# Notebook: Reworking a Nanobody Against a DUF2787 Domain

## Target, site and starting point

The target is a DUF2787 domain-containing protein from Desulfobacteraceae; the sequence used may be one domain of it.

Target sequence: MNIQQHTYPLPVSESLLNILEQEIQKSDVSGNHPTIVNFRDPKYSPETGGFHPVEVMVSATGEILYITDFAYVGYPAELAKDIDFDFSMGVTQCYGQEYSICQNQTLFNIWQENFCCYYDMGIYKISVTEVK

The site combines a loop running from Lys43 to His52, strand residues Ala71 to Val73 and Asp82, and a helical face with Glu113, Asn114, Cys117, Tyr118, Asp120 and Met121, ending in Gly122 and Ile123. It offers aromatic and nonpolar surface (Phe51, Tyr118, Met121) with a few charges at its edges (Lys43, Glu113).

The binder is a nanobody, a single antibody domain that mainly uses three loops, CDR1 to CDR3. Residues are numbered sequentially along each chain, not by an antibody scheme.

Starting binder: DVQLVESGGGSVQAGGSLRLSCAASGRTSGIFALAWFRQAPGKEREFVVAIMRDGLSTSYADSVKGRFTISVDNAKDTVYLQMNSLKPEDTAVYYCAAIIPRGLGLDPRIYWGLGTQVTVSS

Structures and binding outcomes alike are computed from models of the two proteins together; nothing here is measured. Each trial is compared with the reference, the best design so far.

## Trial 1: Ile99Pro and Pro108Val

Ile99Pro with Pro108Val, and binding to the target: predicted direction, downward. The starting design remains the reference.

Both positions are in CDR3. The model places neither the starting binder nor this variant reliably on the target, so there are no contacts to explain the result. Proline does restrict the backbone, and moving that restriction from 108 to 99 may reshape the loop.

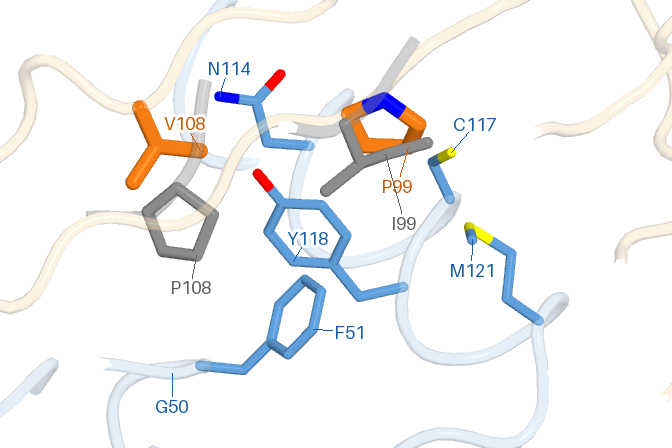
Close-up of Ile99Pro and Pro108Val, with the old side chains gray, the new ones orange, and target residues Gly50, Phe51, Asn114, Cys117, Tyr118 and Met121 blue. Only one of the repeated predictions is pictured each time, with dashes for its possible hydrogen bonds; the description keeps to bonds found in a majority of the models.

## Trial 2: Arg102Phe and Ile110Thr

According to the prediction, the Arg102Phe and Ile110Thr variant binds the target worse than the reference, which stands.

Both replacements are again in CDR3. One exchanges a positive charge for an aromatic ring; the other exchanges a nonpolar side chain for a smaller, partly polar one. With no dependable placement before or after, the separate effects cannot be read.

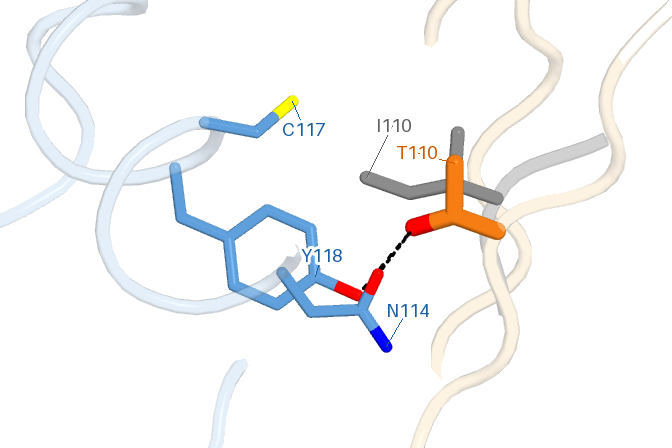
Close-up of Ile110Thr, with target residues Asn114, Cys117 and Tyr118 drawn.

## Trial 3: Leu106Arg and Asp107Pro

Once Leu106Arg and Asp107Pro are considered, binding is expected to decrease relative to the reference. The starting design is kept.

These CDR3 neighbors change together: a nonpolar residue becomes positively charged, and a negatively charged one becomes a rigid, uncharged proline. The binder still has no trustworthy position on the target, so the contacts give no reason for the drop.

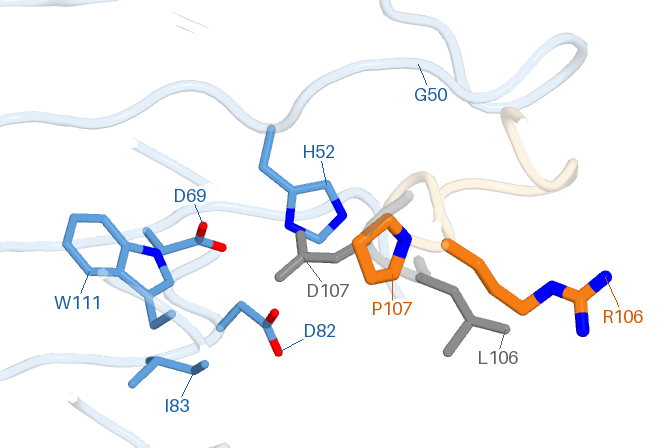
Close-up of Leu106Arg and Asp107Pro, with target residues Gly50, His52, Asp69, Asp82, Ile83 and Trp111 drawn.

## Trial 4: Ala33Leu, Asp107Arg and Pro108Val

Bearing Ala33Leu, Asp107Arg and Pro108Val, the binder is predicted to bind the target less strongly. The reference is unchanged.

Ala33Leu enlarges a small CDR1 side chain, Asp107Arg reverses a charge in CDR3, and Pro108Val removes a proline. The model is still unsure where the binder sits, and three simultaneous replacements leave no way to assign the loss.

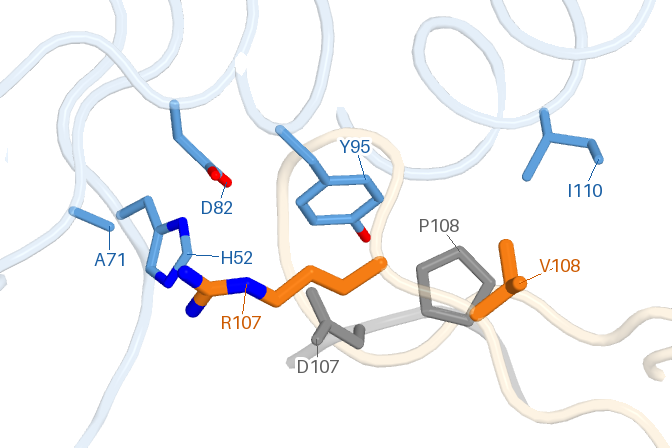
Close-up of Asp107Arg and Pro108Val, with the old binder laid onto the new pose and target residues His52, Ala71, Asp82, Tyr95 and Ile110 drawn.

## Trial 5: Phe32Pro and Ile110Ala

Provided Phe32Pro and Ile110Ala are present, the binder's hold on the target is predicted to loosen. The starting design stays as the reference.

Phe32Pro removes an aromatic ring from CDR1, and Ile110Ala trims a nonpolar side chain in CDR3. Both reduce the greasy surface available for contact, a plausible reason for the loss, though no reliable placement exists to confirm it.

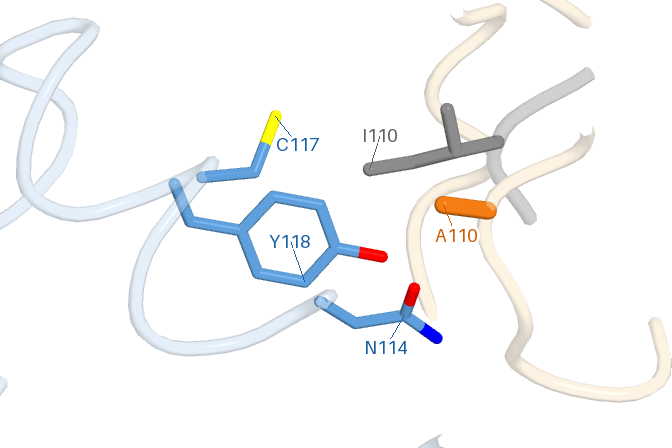
Close-up of Ile110Ala, with target residues Asn114, Cys117 and Tyr118 drawn.

## Trial 6: Pro101Val and Asp107Thr

All told, the Pro101Val and Asp107Thr variant is predicted to bind the target more strongly. It becomes the new reference.

The model now places the binder with confidence. In CDR3, Val101 rests against the target's Phe51, and Thr107 lies against His52. A nonpolar valine plausibly suits the aromatic Phe51, but the two replacements are not separated.

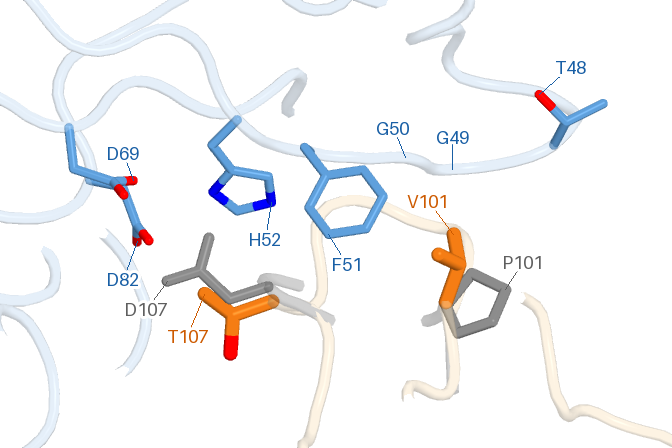
Close-up of Pro101Val and Asp107Thr, with target residues Thr48, Gly49, Gly50, Phe51, His52, Asp69 and Asp82 drawn.

## Trial 7: Gly30Leu, Met52Ile and Ile110Leu

Gly30Leu, Met52Ile and Ile110Leu together, and binding to the target: predicted direction, downward. The Trial 6 design remains the reference.

In CDR2, Met52 covers the target's Ile123; Ile52 has no steady contact. In CDR3, Ile110 meets Asn114, Cys117 and Tyr118, whereas Leu110 keeps only Cys117. Position 30, in CDR1, has no steady contact either way. New packing of the binder's Ala35 and Phe37 against Met121 does not rescue the prediction. Lost nonpolar contact may contribute.

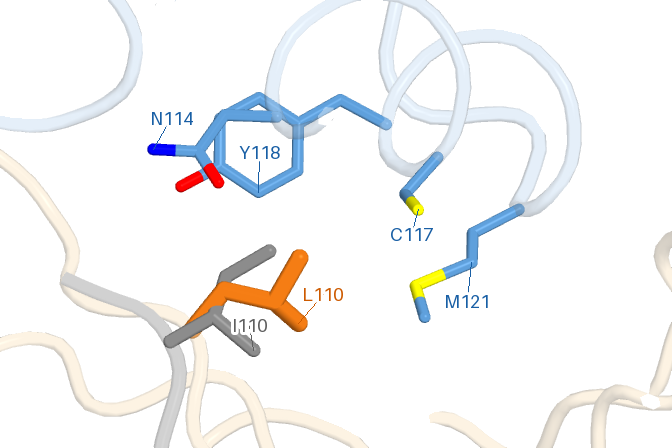
Close-up of Ile110Leu, with target residues Asn114, Cys117, Tyr118 and Met121 drawn.

## Trial 8: Ile99Val and Ile110Pro

According to the prediction, the Ile99Val and Ile110Pro variant binds the target worse than the reference, which is retained.

Val99 keeps all three of Ile99's target neighbors: Phe51, Tyr118 and Met121. Pro110 retains Asn114 but loses Cys117 and Tyr118. The reduced contact at 110 is the more visible change and may underlie the result, although the pair was tested together.

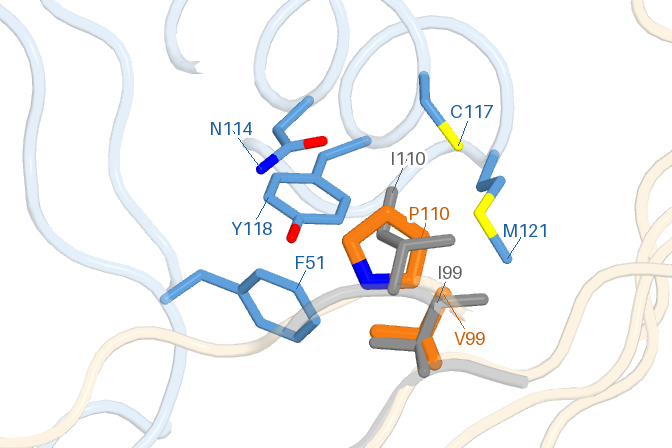
Close-up of Ile99Val and Ile110Pro, with target residues Phe51, Asn114, Cys117, Tyr118 and Met121 drawn.

## Trial 9: Leu56Lys, Pro108Gly and Ile110Val

Once Leu56Lys, Pro108Gly and Ile110Val are considered, binding is expected to decrease by a large margin relative to the reference. The Trial 6 design is kept.

In the reference, CDR2's Leu56 only grazes the target's Lys43. Pro108 sits against Gly50 and Phe51, and its backbone hydrogen-bonds to Tyr118, while Ile110 covers Asn114, Cys117 and Tyr118. The variant loses its reliable placement altogether. Lysine at 56 would bring a second positive charge near Lys43, one possible contributor among three.

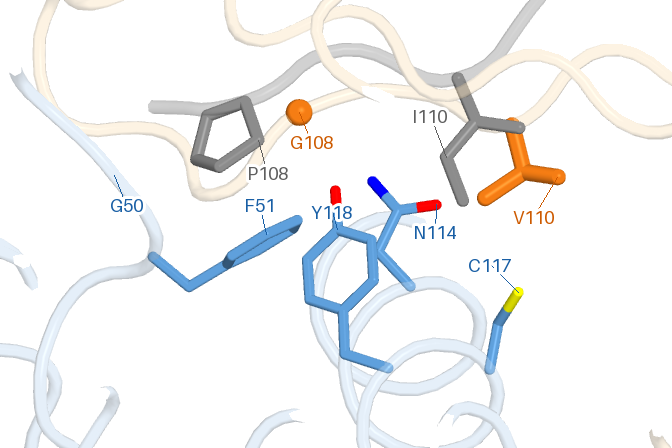
Close-up of Pro108Gly and Ile110Val, with target residues Gly50, Phe51, Asn114, Cys117 and Tyr118 drawn.

## Trial 10: Leu106Thr and Pro108Ile

Bearing Leu106Thr and Pro108Ile, the binder is predicted to bind the target far less strongly. The reference does not change.

Leu106 had only a slight contact with His52, while Pro108 had its packing against Gly50 and Phe51 and its backbone hydrogen bond to Tyr118. Again no dependable placement survives. Isoleucine is nonpolar too, so greasiness alone does not replace whatever proline contributes, if position 108 is responsible.

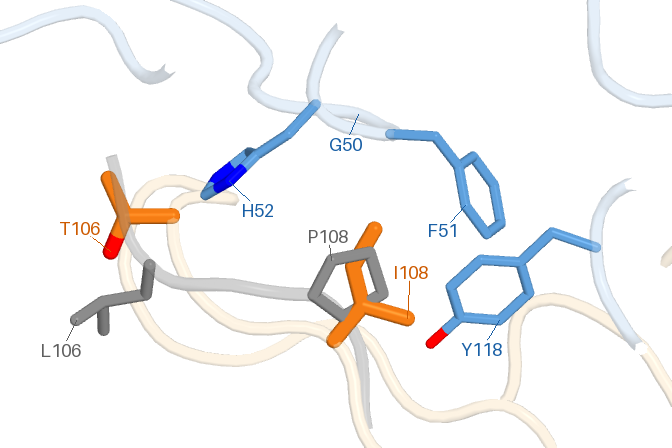
Close-up of Leu106Thr and Pro108Ile, with target residues Gly50, Phe51, His52 and Tyr118 drawn.

## Trial 11: Val101Ser and Thr107Leu

Provided Val101Ser and Thr107Leu are present, the binder's hold on the target is predicted to stay about the same. The Trial 6 design remains the reference.

Ser101 gives up Val101's packing against Phe51 for a faint contact with Thr48. Leu107 still lies against His52, as Thr107 did, and the binder's Phe32 newly meets Gly50. These gains and losses may roughly offset one another.

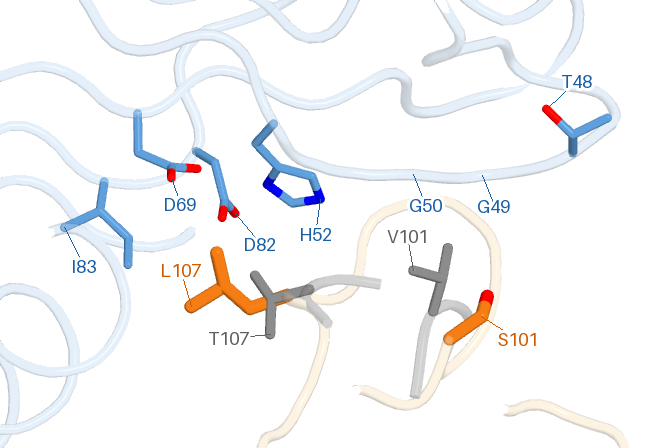
Close-up of Val101Ser and Thr107Leu, with target residues Thr48, Gly49, Gly50, His52, Asp69, Asp82 and Ile83 drawn.

## Trial 12: Leu104Ala and Ile110Leu

All told, the Leu104Ala and Ile110Leu variant is predicted to bind the target more strongly. It becomes the new reference.

In CDR3, Leu104 only brushed Pro46 and Tyr72. Ala104 packs against Pro46, and its backbone hydrogen-bonds to Tyr44 and His52. Leu110 keeps Asn114 and Cys117 but loses Tyr118. The smaller alanine may let the loop backbone come closer, though the pair shares the credit.

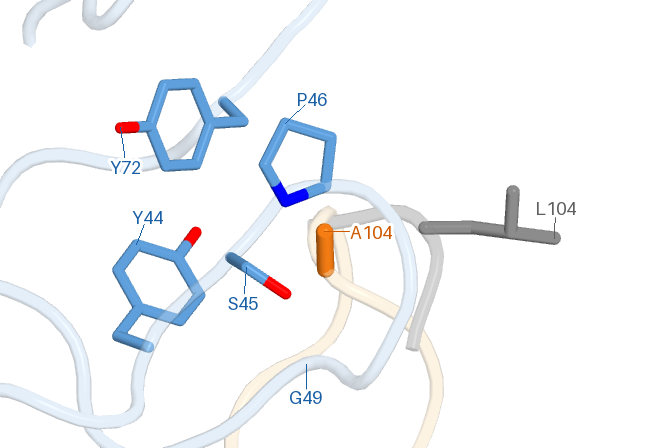
Close-up of Leu104Ala, with target residues Tyr44, Ser45, Pro46, Gly49 and Tyr72 drawn.

## Trial 13: Arg53Leu, Ile99Val and Leu106Arg

Arg53Leu, Ile99Val and Leu106Arg together, and binding to the target: predicted direction, upward. This variant is the new reference.

Position 53, in CDR2, has no steady contact before or after, and Val99 keeps Ile99's three neighbors. Position 106 exchanges a backbone hydrogen bond to His52 for light contact with Gly49 and Gly50. Elsewhere, the binder's Asp54 gains a salt bridge with Lys43, Phe32 reaches Ile123 and Met52 reaches Met121, while Val101 loses Gly49 and Gly50 and Ala104 loses its bond to Tyr44. The new pairing of opposite charges may help, but no single replacement earns the credit.

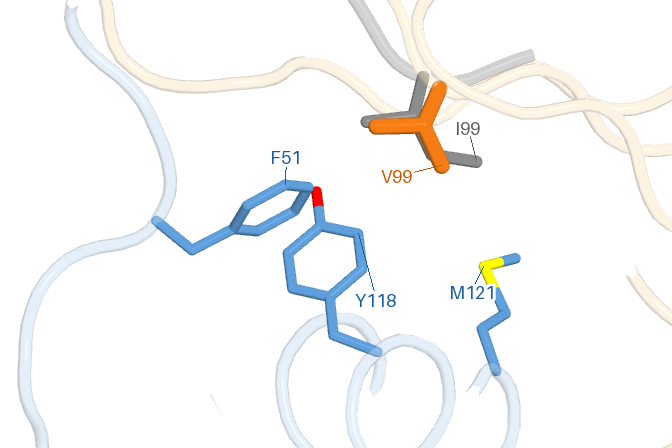
Close-up of Ile99Val, with target residues Phe51, Tyr118 and Met121 drawn.

## Trial 14: Met52Glu and Val99Ile

According to the prediction, the Met52Glu and Val99Ile variant binds the target worse than the reference, which stands.

Met52 covered Met121 and Ile123; Glu52 only skims Ile123. Ile99 keeps the same three neighbors as Val99. The Asp54 to Lys43 salt bridge disappears, while the binder's Trp112 gains contact with Glu113. A charged glutamate plausibly suits this nonpolar patch poorly.

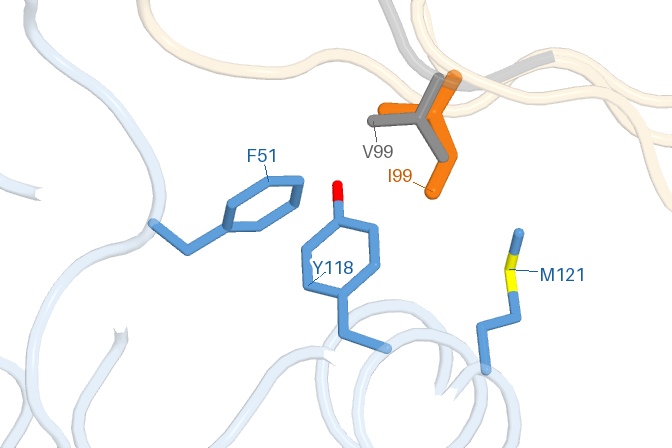
Close-up of Val99Ile, with target residues Phe51, Tyr118 and Met121 drawn.

## Trial 15: Thr107Pro and Arg109Leu

Once Thr107Pro and Arg109Leu are considered, binding is expected to increase relative to the reference. The variant is carried forward as the new one.

Thr107 had lost steady contact by this stage; Pro107 lies against His52. Position 109 has only a light contact with Tyr118 as either residue. Ala104 regains its backbone hydrogen bond to Tyr44 and packs there too, Val101 regains Gly50, and Pro108 loses Gly50. Proline's nonpolar surface may suit the His52 ring, though the replacements came together.

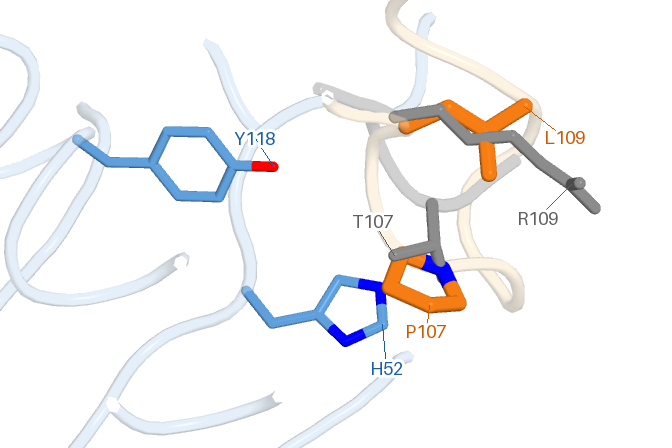
Close-up of Thr107Pro and Arg109Leu, with target residues His52 and Tyr118 drawn.

## Trial 16: Arg102Thr and Leu110Trp

Bearing Arg102Thr and Leu110Trp, the binder is predicted to bind the target far less strongly. The Trial 15 design remains the reference.

Thr102 keeps Arg102's light contacts with Thr48, Gly49 and Gly50. Trp110 actually gains: it hydrogen-bonds to Asn114 and Tyr118 and packs against Cys117, Tyr118 and Met121. Losses elsewhere are modest, including Val99's contact with Tyr118 and Ala104's with Tyr72. The contacts do not explain so large a drop.

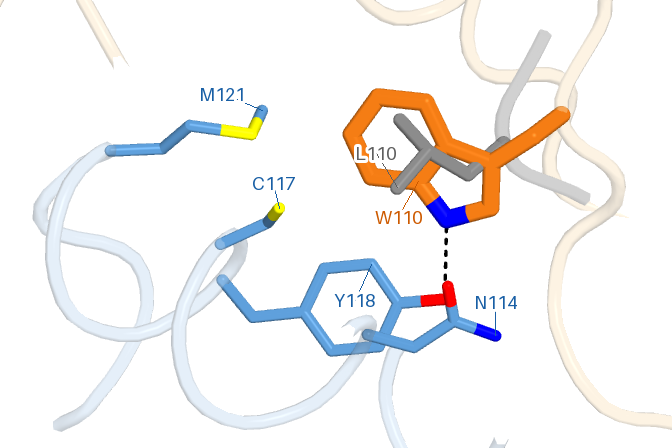
Close-up of Leu110Trp, with target residues Asn114, Cys117, Tyr118 and Met121 drawn.

## Trial 17: Ala33Val and Gly105Ser

Provided Ala33Val and Gly105Ser are present, the binder's hold on the target is predicted to tighten. The variant replaces the reference.

In CDR1, Ala33 had no steady contact; Val33 rests against Phe51. In CDR3, Gly105 merely grazed His52, Ala71 and Tyr72, whereas the Ser105 side chain hydrogen-bonds to the backbone of Tyr72. Glu44's hydrogen bond to Ser15, Met52's contact with Met121 and Val101's with Phe51 are lost. Added nonpolar contact and a new polar one plausibly outweigh these, with the two contributions unseparated.

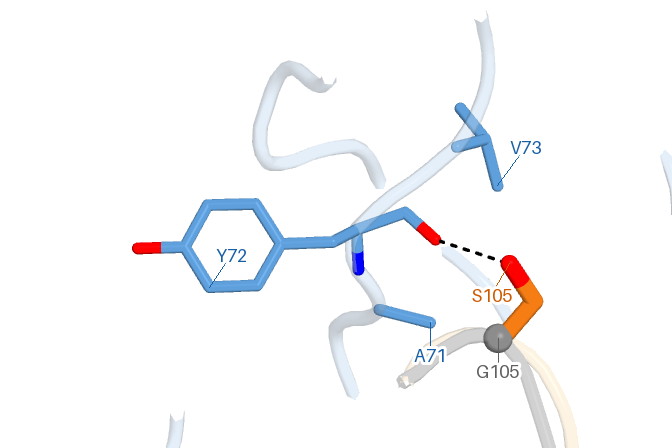
Close-up of Gly105Ser, with target residues Ala71, Tyr72 and Val73 drawn.

## The best design

The Trial 17 design is the overall best, predicted to bind far better than the starting binder, with a confidently modeled interface.

Final binder: DVQLVESGGGSVQAGGSLRLSCAASGRTSGIFVLAWFRQAPGKEREFVVAIMLDGLSTSYADSVKGRFTISVDNAKDTVYLQMNSLKPEDTAVYYCAAVIVRGASRPPLLYWGLGTQVTVSS

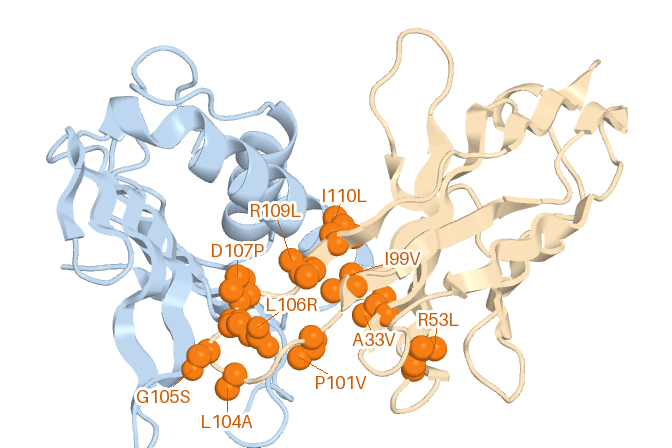
The whole final complex, with the target pale blue, the binder pale orange, and side chains that differ from the start shown as orange spheres.

## What this target wants from a binder

The predictions favor a nonpolar core facing Phe51, Cys117, Tyr118 and Met121. Position 99 suits valine or isoleucine, which make the same contacts; the trials do not separate them. Position 110 favors a mid-sized aliphatic residue: leucine is in the best design, although it also appeared in a losing combination. Threonine, alanine, proline, valine and tryptophan at 110 all lost, always with companions. Valine at 33 adds contact with Phe51, and methionine at 52 looks worth keeping, since isoleucine and glutamate both lost in combination.

Proline at 108 also looks worth keeping: valine, glycine and isoleucine each appeared only in losing variants. Proline at 107 meets His52 in the best design, but it lost in an early pairing, so its value may depend on its surroundings. Position 101 is more tolerant, with valine and serine faring about equally, the latter alongside another replacement.

Polar contacts finish the edges. A small alanine at 104 accompanies backbone hydrogen bonds to Tyr44 and His52, and serine at 105 reaches the backbone of Tyr72. Asp54 pairs with Lys43, and framework Arg45 with Glu113; neither was replaced, so their importance is inferred from contacts alone.

The predictions advise against placing a charge in the nonpolar patch near Met121 and Ile123, adding positive charge beside Lys43, or disturbing 108 and 110 together. They also caution against counting contacts as proof: tryptophan at 110 gained several in a variant that fared far worse.